# Side-chain replacements in a nanobody against Imm1

The target was the immunity protein Imm1 from Pseudonocardiaceae.

Target sequence: MTLVAAVPTFRDGVPGGETVDVTNDEDVTRLVELLAQPWADTGSIQTDDAVLDVHVHDRWGYLLYSGEGGYLVTDGDPDSPAVPSEVGFPAGSGLPVERITGALREFVRTRRLPSAVQWRDAG

Starting nanobody, numbered sequentially along the chain: QLQLVESGGGLVQAGGSLRLSCTASGSVYRMGWFRQGPGKEREFVAYILVGAGSTYYADSVKGRFTISRDNAKNTLYLQMNSLKSEDTAVYYCAADAKGPGARRVWGKGTRVTVSS

Predicted starting complex, target first:
């Protein structure tokens, strides 16, 4: 089953959204490039039994995982800023964007909680 | 556009029960409950994934709260049993909409007060 990422956008005062089919590593690269745009908000990828929320800002990447036995946010760099989006990410949960790109590729391949990053309880 | 309508809050004595409801006006893939107690930050309570029906609970409410959903009515429930004073909070329904521009949407909240 092809995964679909949904990315809310706000361009020139106009709310909108984009979807990205995510089947391979190049699609993840394209998704991360989209999320890095200043007009993009927190995106999400869903499977039948998990959701991964993804935010990219100023080369920080943030993940929130909802799935088997967990509600987890990336355990990141203490210098990473909070993200006040509707999903929200606490200060210290960000990683270099290259690290969350690797975790996204793992999630797309395995459909399970990525091991490429460390996690902490999101609530 | 996705809208959420919450109900069911109120005043209840410790040890008592309440059921919260939240009706969504559109297609969603995840729904959940969060709460914000006096002087605290908003915290996660429980969620349900609409497709698989999988649920998950914060440790503080496991065994006492049950989240469920009526798919035909697009309505989320939170059954809260064995209530404690620590459960006093404004409870918010949240839903993650499907489709282009998918965003998390929050309800206005419903107040639950647990008296000793």
């Amino acid at each position: 089953m092809t995964l679909v990422a949904a990315v809310p956008t706000f361009r020139d005062g106009v709310p909108g959204g984009e979807t990205v089919d995510v089947t391979n590593d190049e699609d993840v690269t394209r998704l991360v490039e989209l999320l890095a745009q200043p007009w993009a908000d927190t995106g999400s990828i869903q499977t039948d039994d998990a959701v991964l929320d993804v935010h990219v800002h100023d080369r920080w990447g943030y993940l929130l995982y909802s799935g088997e036995g967990g509600y987890l946010v990336t355990d990141g760099d203490p210098d990473s800023p909070a993200v006040p989006s509707e999903v929200g990410f606490p200060a210290g949960s960000g990683l270099p964007v290259e690290r969350i790109t690797g975790a996204l590729r793992e999630f797309v391949r395995t459909r399970r909680l990525p091991s490429a990053v460390q996690w902490r309880d999101a609530g | 556009q996705l809208q959420l309508v919450e109900s069911g809050g109120g005043l209840v004595q410790a040890g008592g029960s309440l059921r919260l409801s939240c009706t969504a006006s559109g297609s969603v893939y995840r729904m959940g409950w969060f709460r914000q107690g006096p002087g605290k930050e908003r915290e996660f309570v429980a969620y349900i994934l609409v497709g698989a029906g999988s649920t998950y609970y914060a440790d503080s409410v496991k065994g006492r709260f049950t989240i469920s959903r009526d798919n035909a009515k697009n309505t989320l429930y939170l059954q809260m049993n064995s209530l404690k004073s620590e459960d006093t909070a404004v409870y918010y329904c949240a839903a993650d909409a499907k489709g282009p521009g998918a965003r998390r949407v929050w309800g206005k909240g419903t107040r639950v007060t647990v008296s000793s």

Every structure and outcome described here was predicted by a model, not measured in an experiment.

## The binding loops and adjoining framework

In trial 1, L49F made the nanobody a weaker predicted binder than the starting design. L49, in the binder's second binding loop (CDR2), had rested against target D49 and A50. The variant could not be placed reliably on Imm1, perhaps because a rigid ring fitted this space less well than leucine.

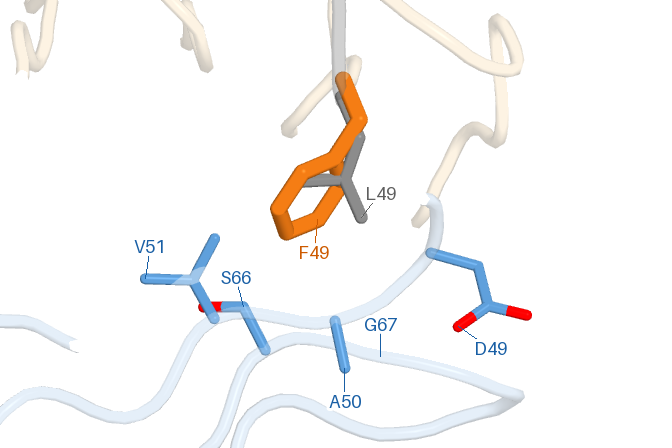
L49F overlaid on the earlier pose, with the old side chain gray, the new one orange, and target D49, A50, V51 and S66 blue. Only one of the repeated predictions is pictured each time, with dashes for its possible hydrogen bonds; some don't hold up in repeat predictions, and the text doesn't count them.

In trial 2, the binder carrying R30W, A52Y and Y56L was predicted to underperform the starting design. Binder R30, in CDR1, had formed a salt bridge with target D53, hydrogen-bonded to S66 and touched V51. Binder A52 had shared a backbone hydrogen bond with target D48, while binder Y56 lay against target G69, G70 and Y71. No dependable complex emerged, and no single replacement could be blamed.

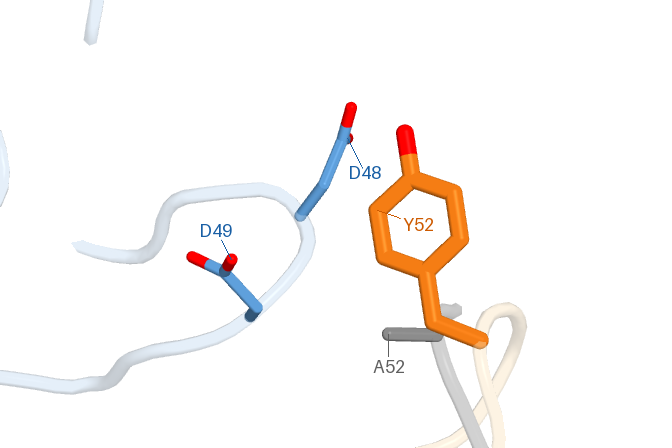
A52Y overlaid on the earlier pose, beside target D48 and D49.

Introducing Y29S and L49F in trial 3 lowered the predicted affinity. Binder Y29, in CDR1, had hydrogen-bonded to target S44 and covered Q46 and V51. Serine was probably too short to do either, but the variant's placement was uncertain, and L49F had already been unfavorable alone.

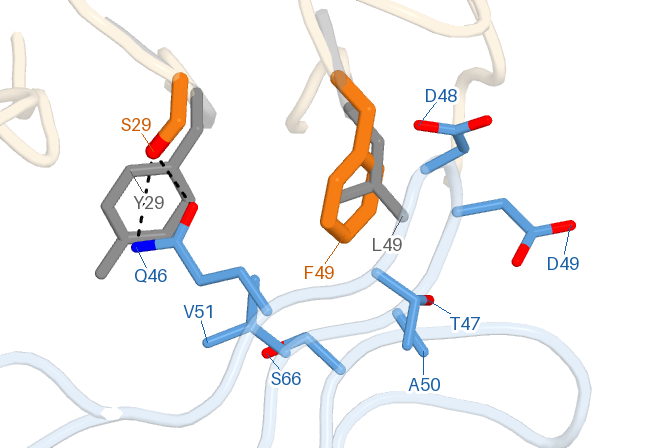
Y29S and L49F with target Q46, D49, A50 and V51.

Predicted binding after R104Q, in trial 4, was reduced. Binder R104, in CDR3, had only grazed target Y71, E86 and V87, and the variant had no well-defined position on the target. Losing a positive charge near acidic E86 may have mattered, though such faint contacts did not explain the result.

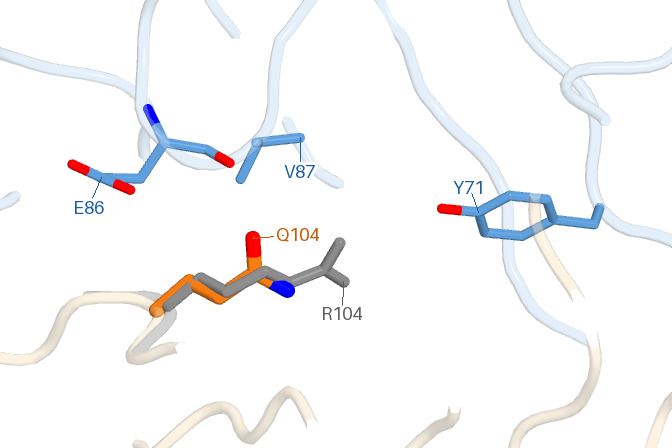
R104Q overlaid on the earlier pose, near target Y71, E86 and V87.

In trial 5, R30Y with R104E gave a weaker predicted binder. The pair removed the salt-bridge partner of target D53 and put an acid at a position that had been near target E86. Either change could have spoiled the charge match, but no trustworthy structure was available to check this.

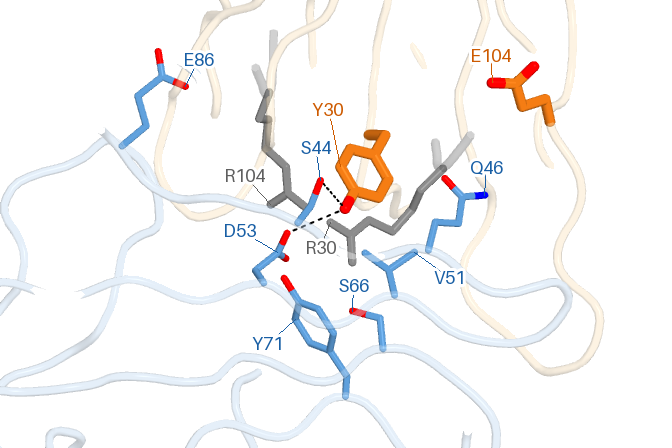
R30Y and R104E with target V51, D53, S66 and E86.

The binder carrying R30H alone, in trial 6, fell short of the starting design in predicted binding. Its contacts could not be assigned. Histidine, shorter than arginine and mostly uncharged at neutral pH, probably could not engage both target D53 and S66.

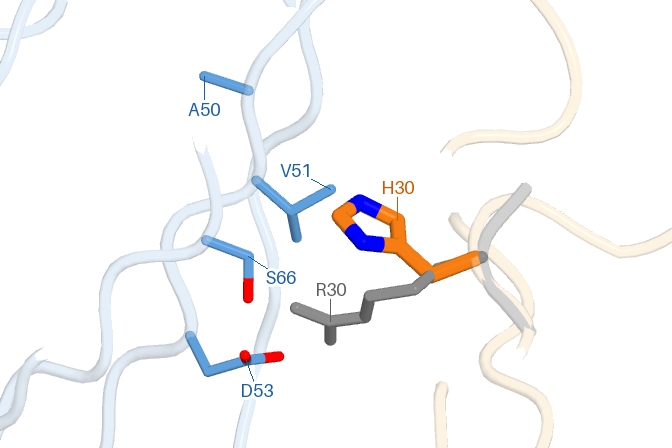
R30H overlaid on the earlier pose, with target V51, D53 and S66.

Introducing Y29L in trial 7 lowered the computed affinity. Leucine offered neither the hydroxyl that had bonded to target S44 nor the flat ring that had covered Q46 and V51. With the binding geometry unresolved, this trial did not distinguish the two losses.

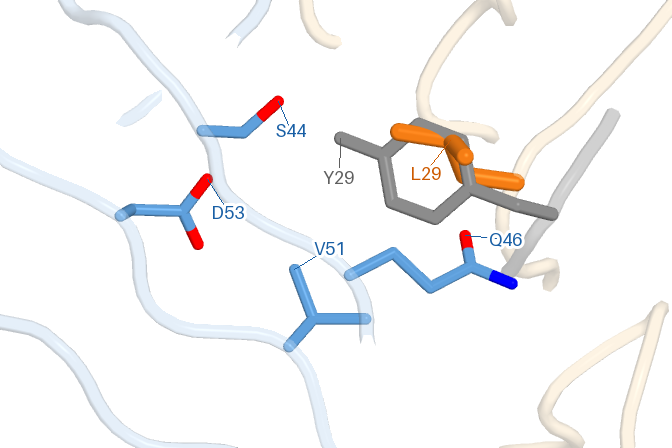
Y29L with target S44, Q46, V51 and D53.

After Y47L, in trial 8, modelled binding was reduced. Binder Y47, at the edge of CDR2, had lain against target S66 and Y71 and hydrogen-bonded to the backbone of G67 and G70. A leucine side chain could not supply those bonds, which may be why no convincing complex was found. The starting nanobody remained the best design so far.

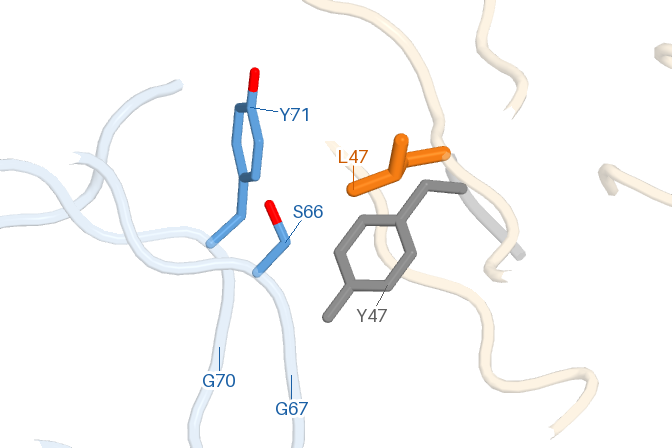
Y47L with target S66, G67, G70 and Y71.

In trial 9, Y29F, A52S and P100A together made a far stronger predicted binder. Binder F29 kept the ring contact with target Q46 and V51 without the bond to S44. Binder S52 retained the backbone pairing with target D48 and added a hydrogen bond to that residue's backbone. In CDR3, A100 touched target E18 as well as G17, while elsewhere binder F34 lost contact with target Y71.

The gain could not be divided among the replacements, although comparison with Y29L suggested that the ring at position 29 mattered more than the hydroxyl. All three were carried forward.

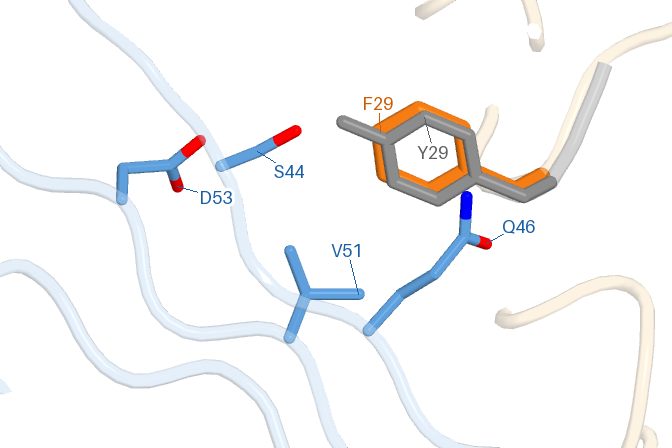
Y29F with target S44, Q46, V51 and D53.

## CDR3 and the target's N-terminal strands

In trial 10, the binder carrying A100N and A102G was predicted to outperform the best design so far by a wide margin. Binder A100 had rested on target G17 and E18, whereas N100 only brushed P8, G16 and G17. Binder position 102 made little contact before or after.

The new interactions arose at other binder residues. G101 formed a backbone-to-backbone hydrogen bond with target V7, R103 bonded to the backbone of target G16, and W106 settled against target E86. Glycine and asparagine tolerate backbone angles that alanine disfavors, so the pair may have let the loop fit the target's strands more closely. Both replacements were kept.

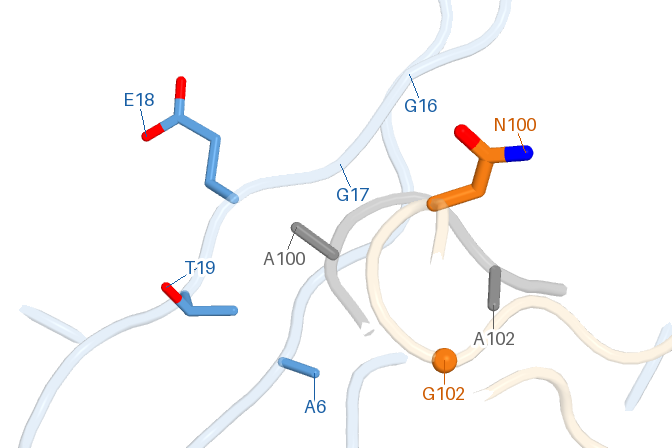
A100N and A102G with target A6, G16, G17 and E18.

Introducing N100L and R104K in trial 11 sharply lowered the predicted affinity. In the best design so far, binder N100 made only glancing contacts, while R104 leaned on target E86. Lysine preserved the charge but not arginine's broad, flat guanidinium group. The variant could not be positioned with confidence, and this trial alone did not separate the two effects.

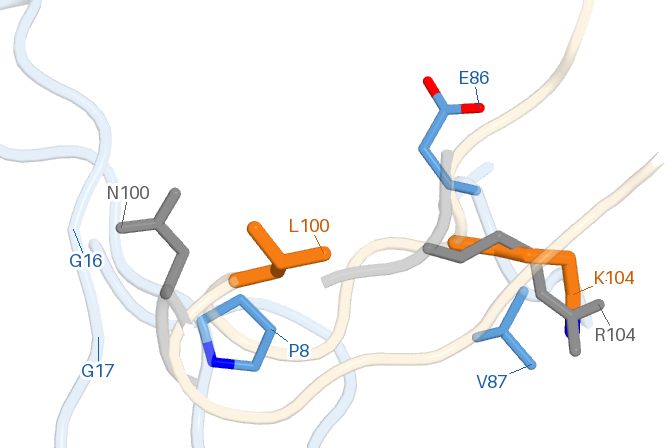
N100L and R104K overlaid on the earlier pose, with target P8, G16, G17 and E86.

Predicted binding after N100L alone, in trial 12, was essentially unchanged. Leucine made firmer contact with target G16 than asparagine had, to no evident benefit, so N100 stayed. This result pointed to R104K as the source of the preceding loss, at least alongside L100, and suggested that binder position 104 needed more than a positive charge.

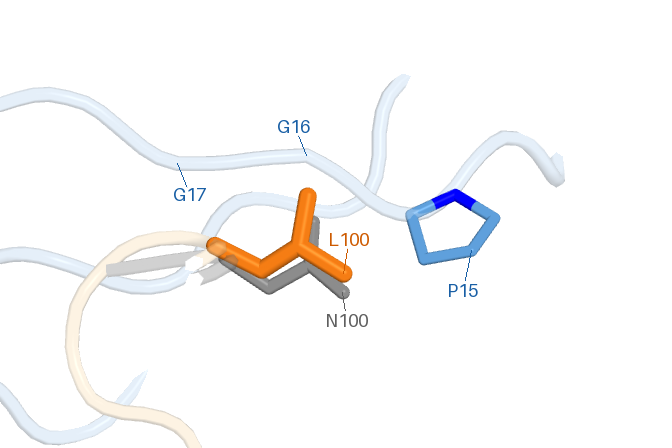
N100L with target P15, G16 and G17.

In trial 13, F29Y, D96T and N100Y produced a far weaker predicted binder than the best design so far. Binder Y29 touched target Q46 but no longer V51. Binder T96 grazed target Q46, where D96 had made no lasting contact, and binder Y100 lay against target P15 and G16.

At target E86, binder R103 gained a salt bridge while W106 lost its packing and its hydrogen bond to the side chain. The added contacts apparently did not offset those lost, though no one replacement could be held responsible.

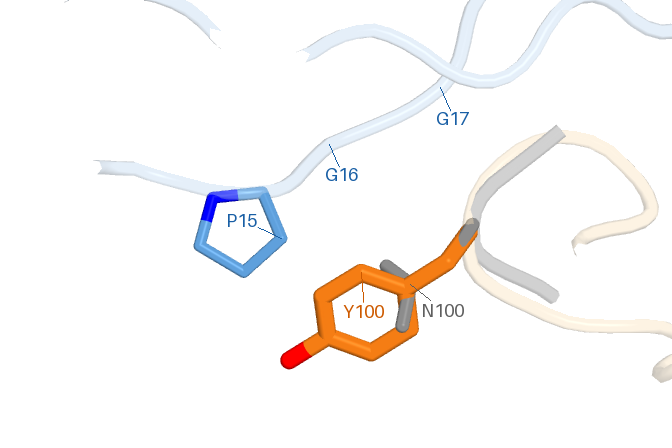
N100Y with target P15, G16 and G17.

In trial 14, the binder carrying N100T, G101L and R104Y fell far below the best design so far in predicted binding. Besides altering the lightly engaged N100, these replacements put a bulky side chain where binder G101 had paired with target V7 and removed the arginine beside target E86. Crowding of the backbone pairing and loss of the arginine were both plausible causes, but the complex was too uncertain to decide.

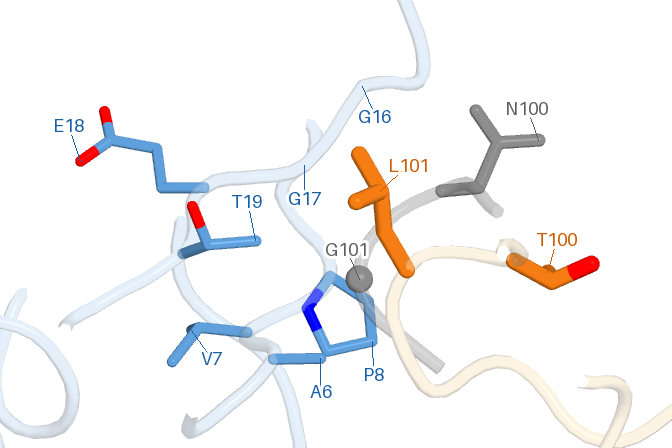
G101L and N100T with target V7, P8, G16 and G17.

## The edge of CDR2

Introducing Y47T in trial 15 greatly lowered the expected affinity. Threonine still touched target Y71 but lost tyrosine's contact with S66 and its bonds to the G67 and G70 backbone. The nanobody shifted, separating binder L49 from target D49 and A50 and breaking the backbone bond between binder S52 and target D48. Together with Y47L, this suggested that tyrosine's reach and hydroxyl helped seat the neighboring loop.

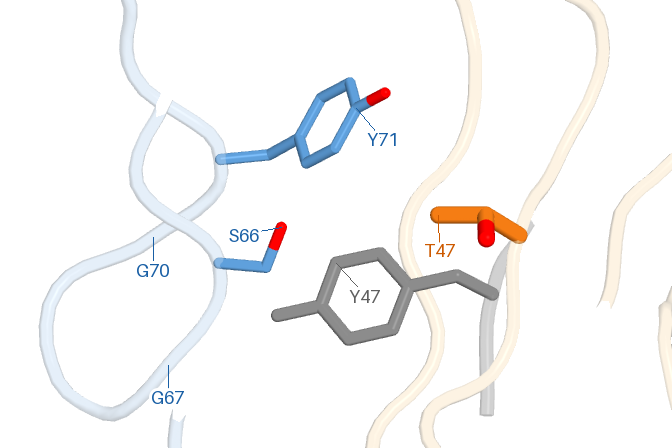
Y47T with target S66, G67, G70 and Y71.

## The periphery of CDR3

Predicted binding after G99D, in trial 16, was improved, and the replacement was kept. Neither glycine nor aspartate at binder position 99 made a persistent contact with Imm1, so the contacts did not explain the gain. Aspartate may have restricted the loop's flexibility.

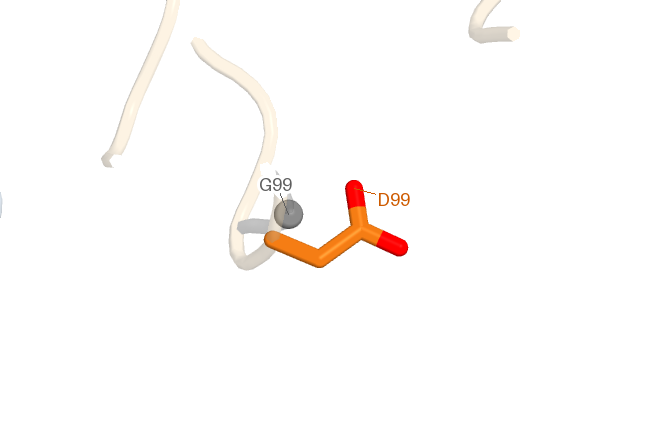
G99D, with no target residue close enough to be drawn.

## The interface as a whole

The best design overall came from trial 16 and was predicted to bind far better than the starting nanobody. It differed from the start by Y29F, A52S, G99D, P100N and A102G.

Final sequence: QLQLVESGGGLVQAGGSLRLSCTASGSVFRMGWFRQGPGKEREFVAYILVGSGSTYYADSVKGRFTISRDNAKNTLYLQMNSLKSEDTAVYYCAADAKDNGGRRVWGKGTRVTVSS

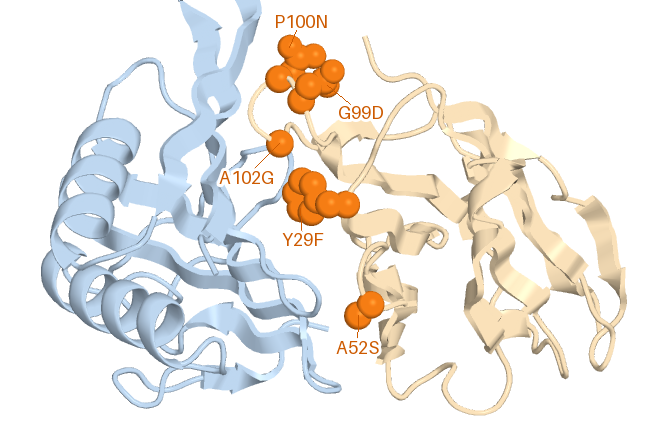
The final complex, with the target pale blue, the binder pale orange and the side chains that differ from the start as orange spheres.

Around CDR1 and CDR2, the predictions favored a binder with phenylalanine at 29 over target Q46 and V51, arginine at 30 for target D53 and S66, and tyrosine at 47 to reach the target backbone at G67 and G70. They preferred leucine to phenylalanine at 49 and accommodated a small residue at 52 beside target D48. Binder F44 and Y56 supplied aromatic contacts with target Y71, though neither was tested alone.

In CDR3, they favored aspartate at 99, asparagine or leucine at 100, and a glycine pair at 101 and 102, with G101 bonded to target V7. Arginine was preferred at 104, next to target E86. Binder R103 and W106, never replaced, bonded respectively to the target backbone at T9 and G16 and to target E86.

The predictions argued against removing the rings at binder positions 29 and 47, replacing the arginines at 30 and 104, and enlarging 49. Bulk at 101 and a return to tyrosine at 29 were also suspect, although both were tried only alongside other replacements.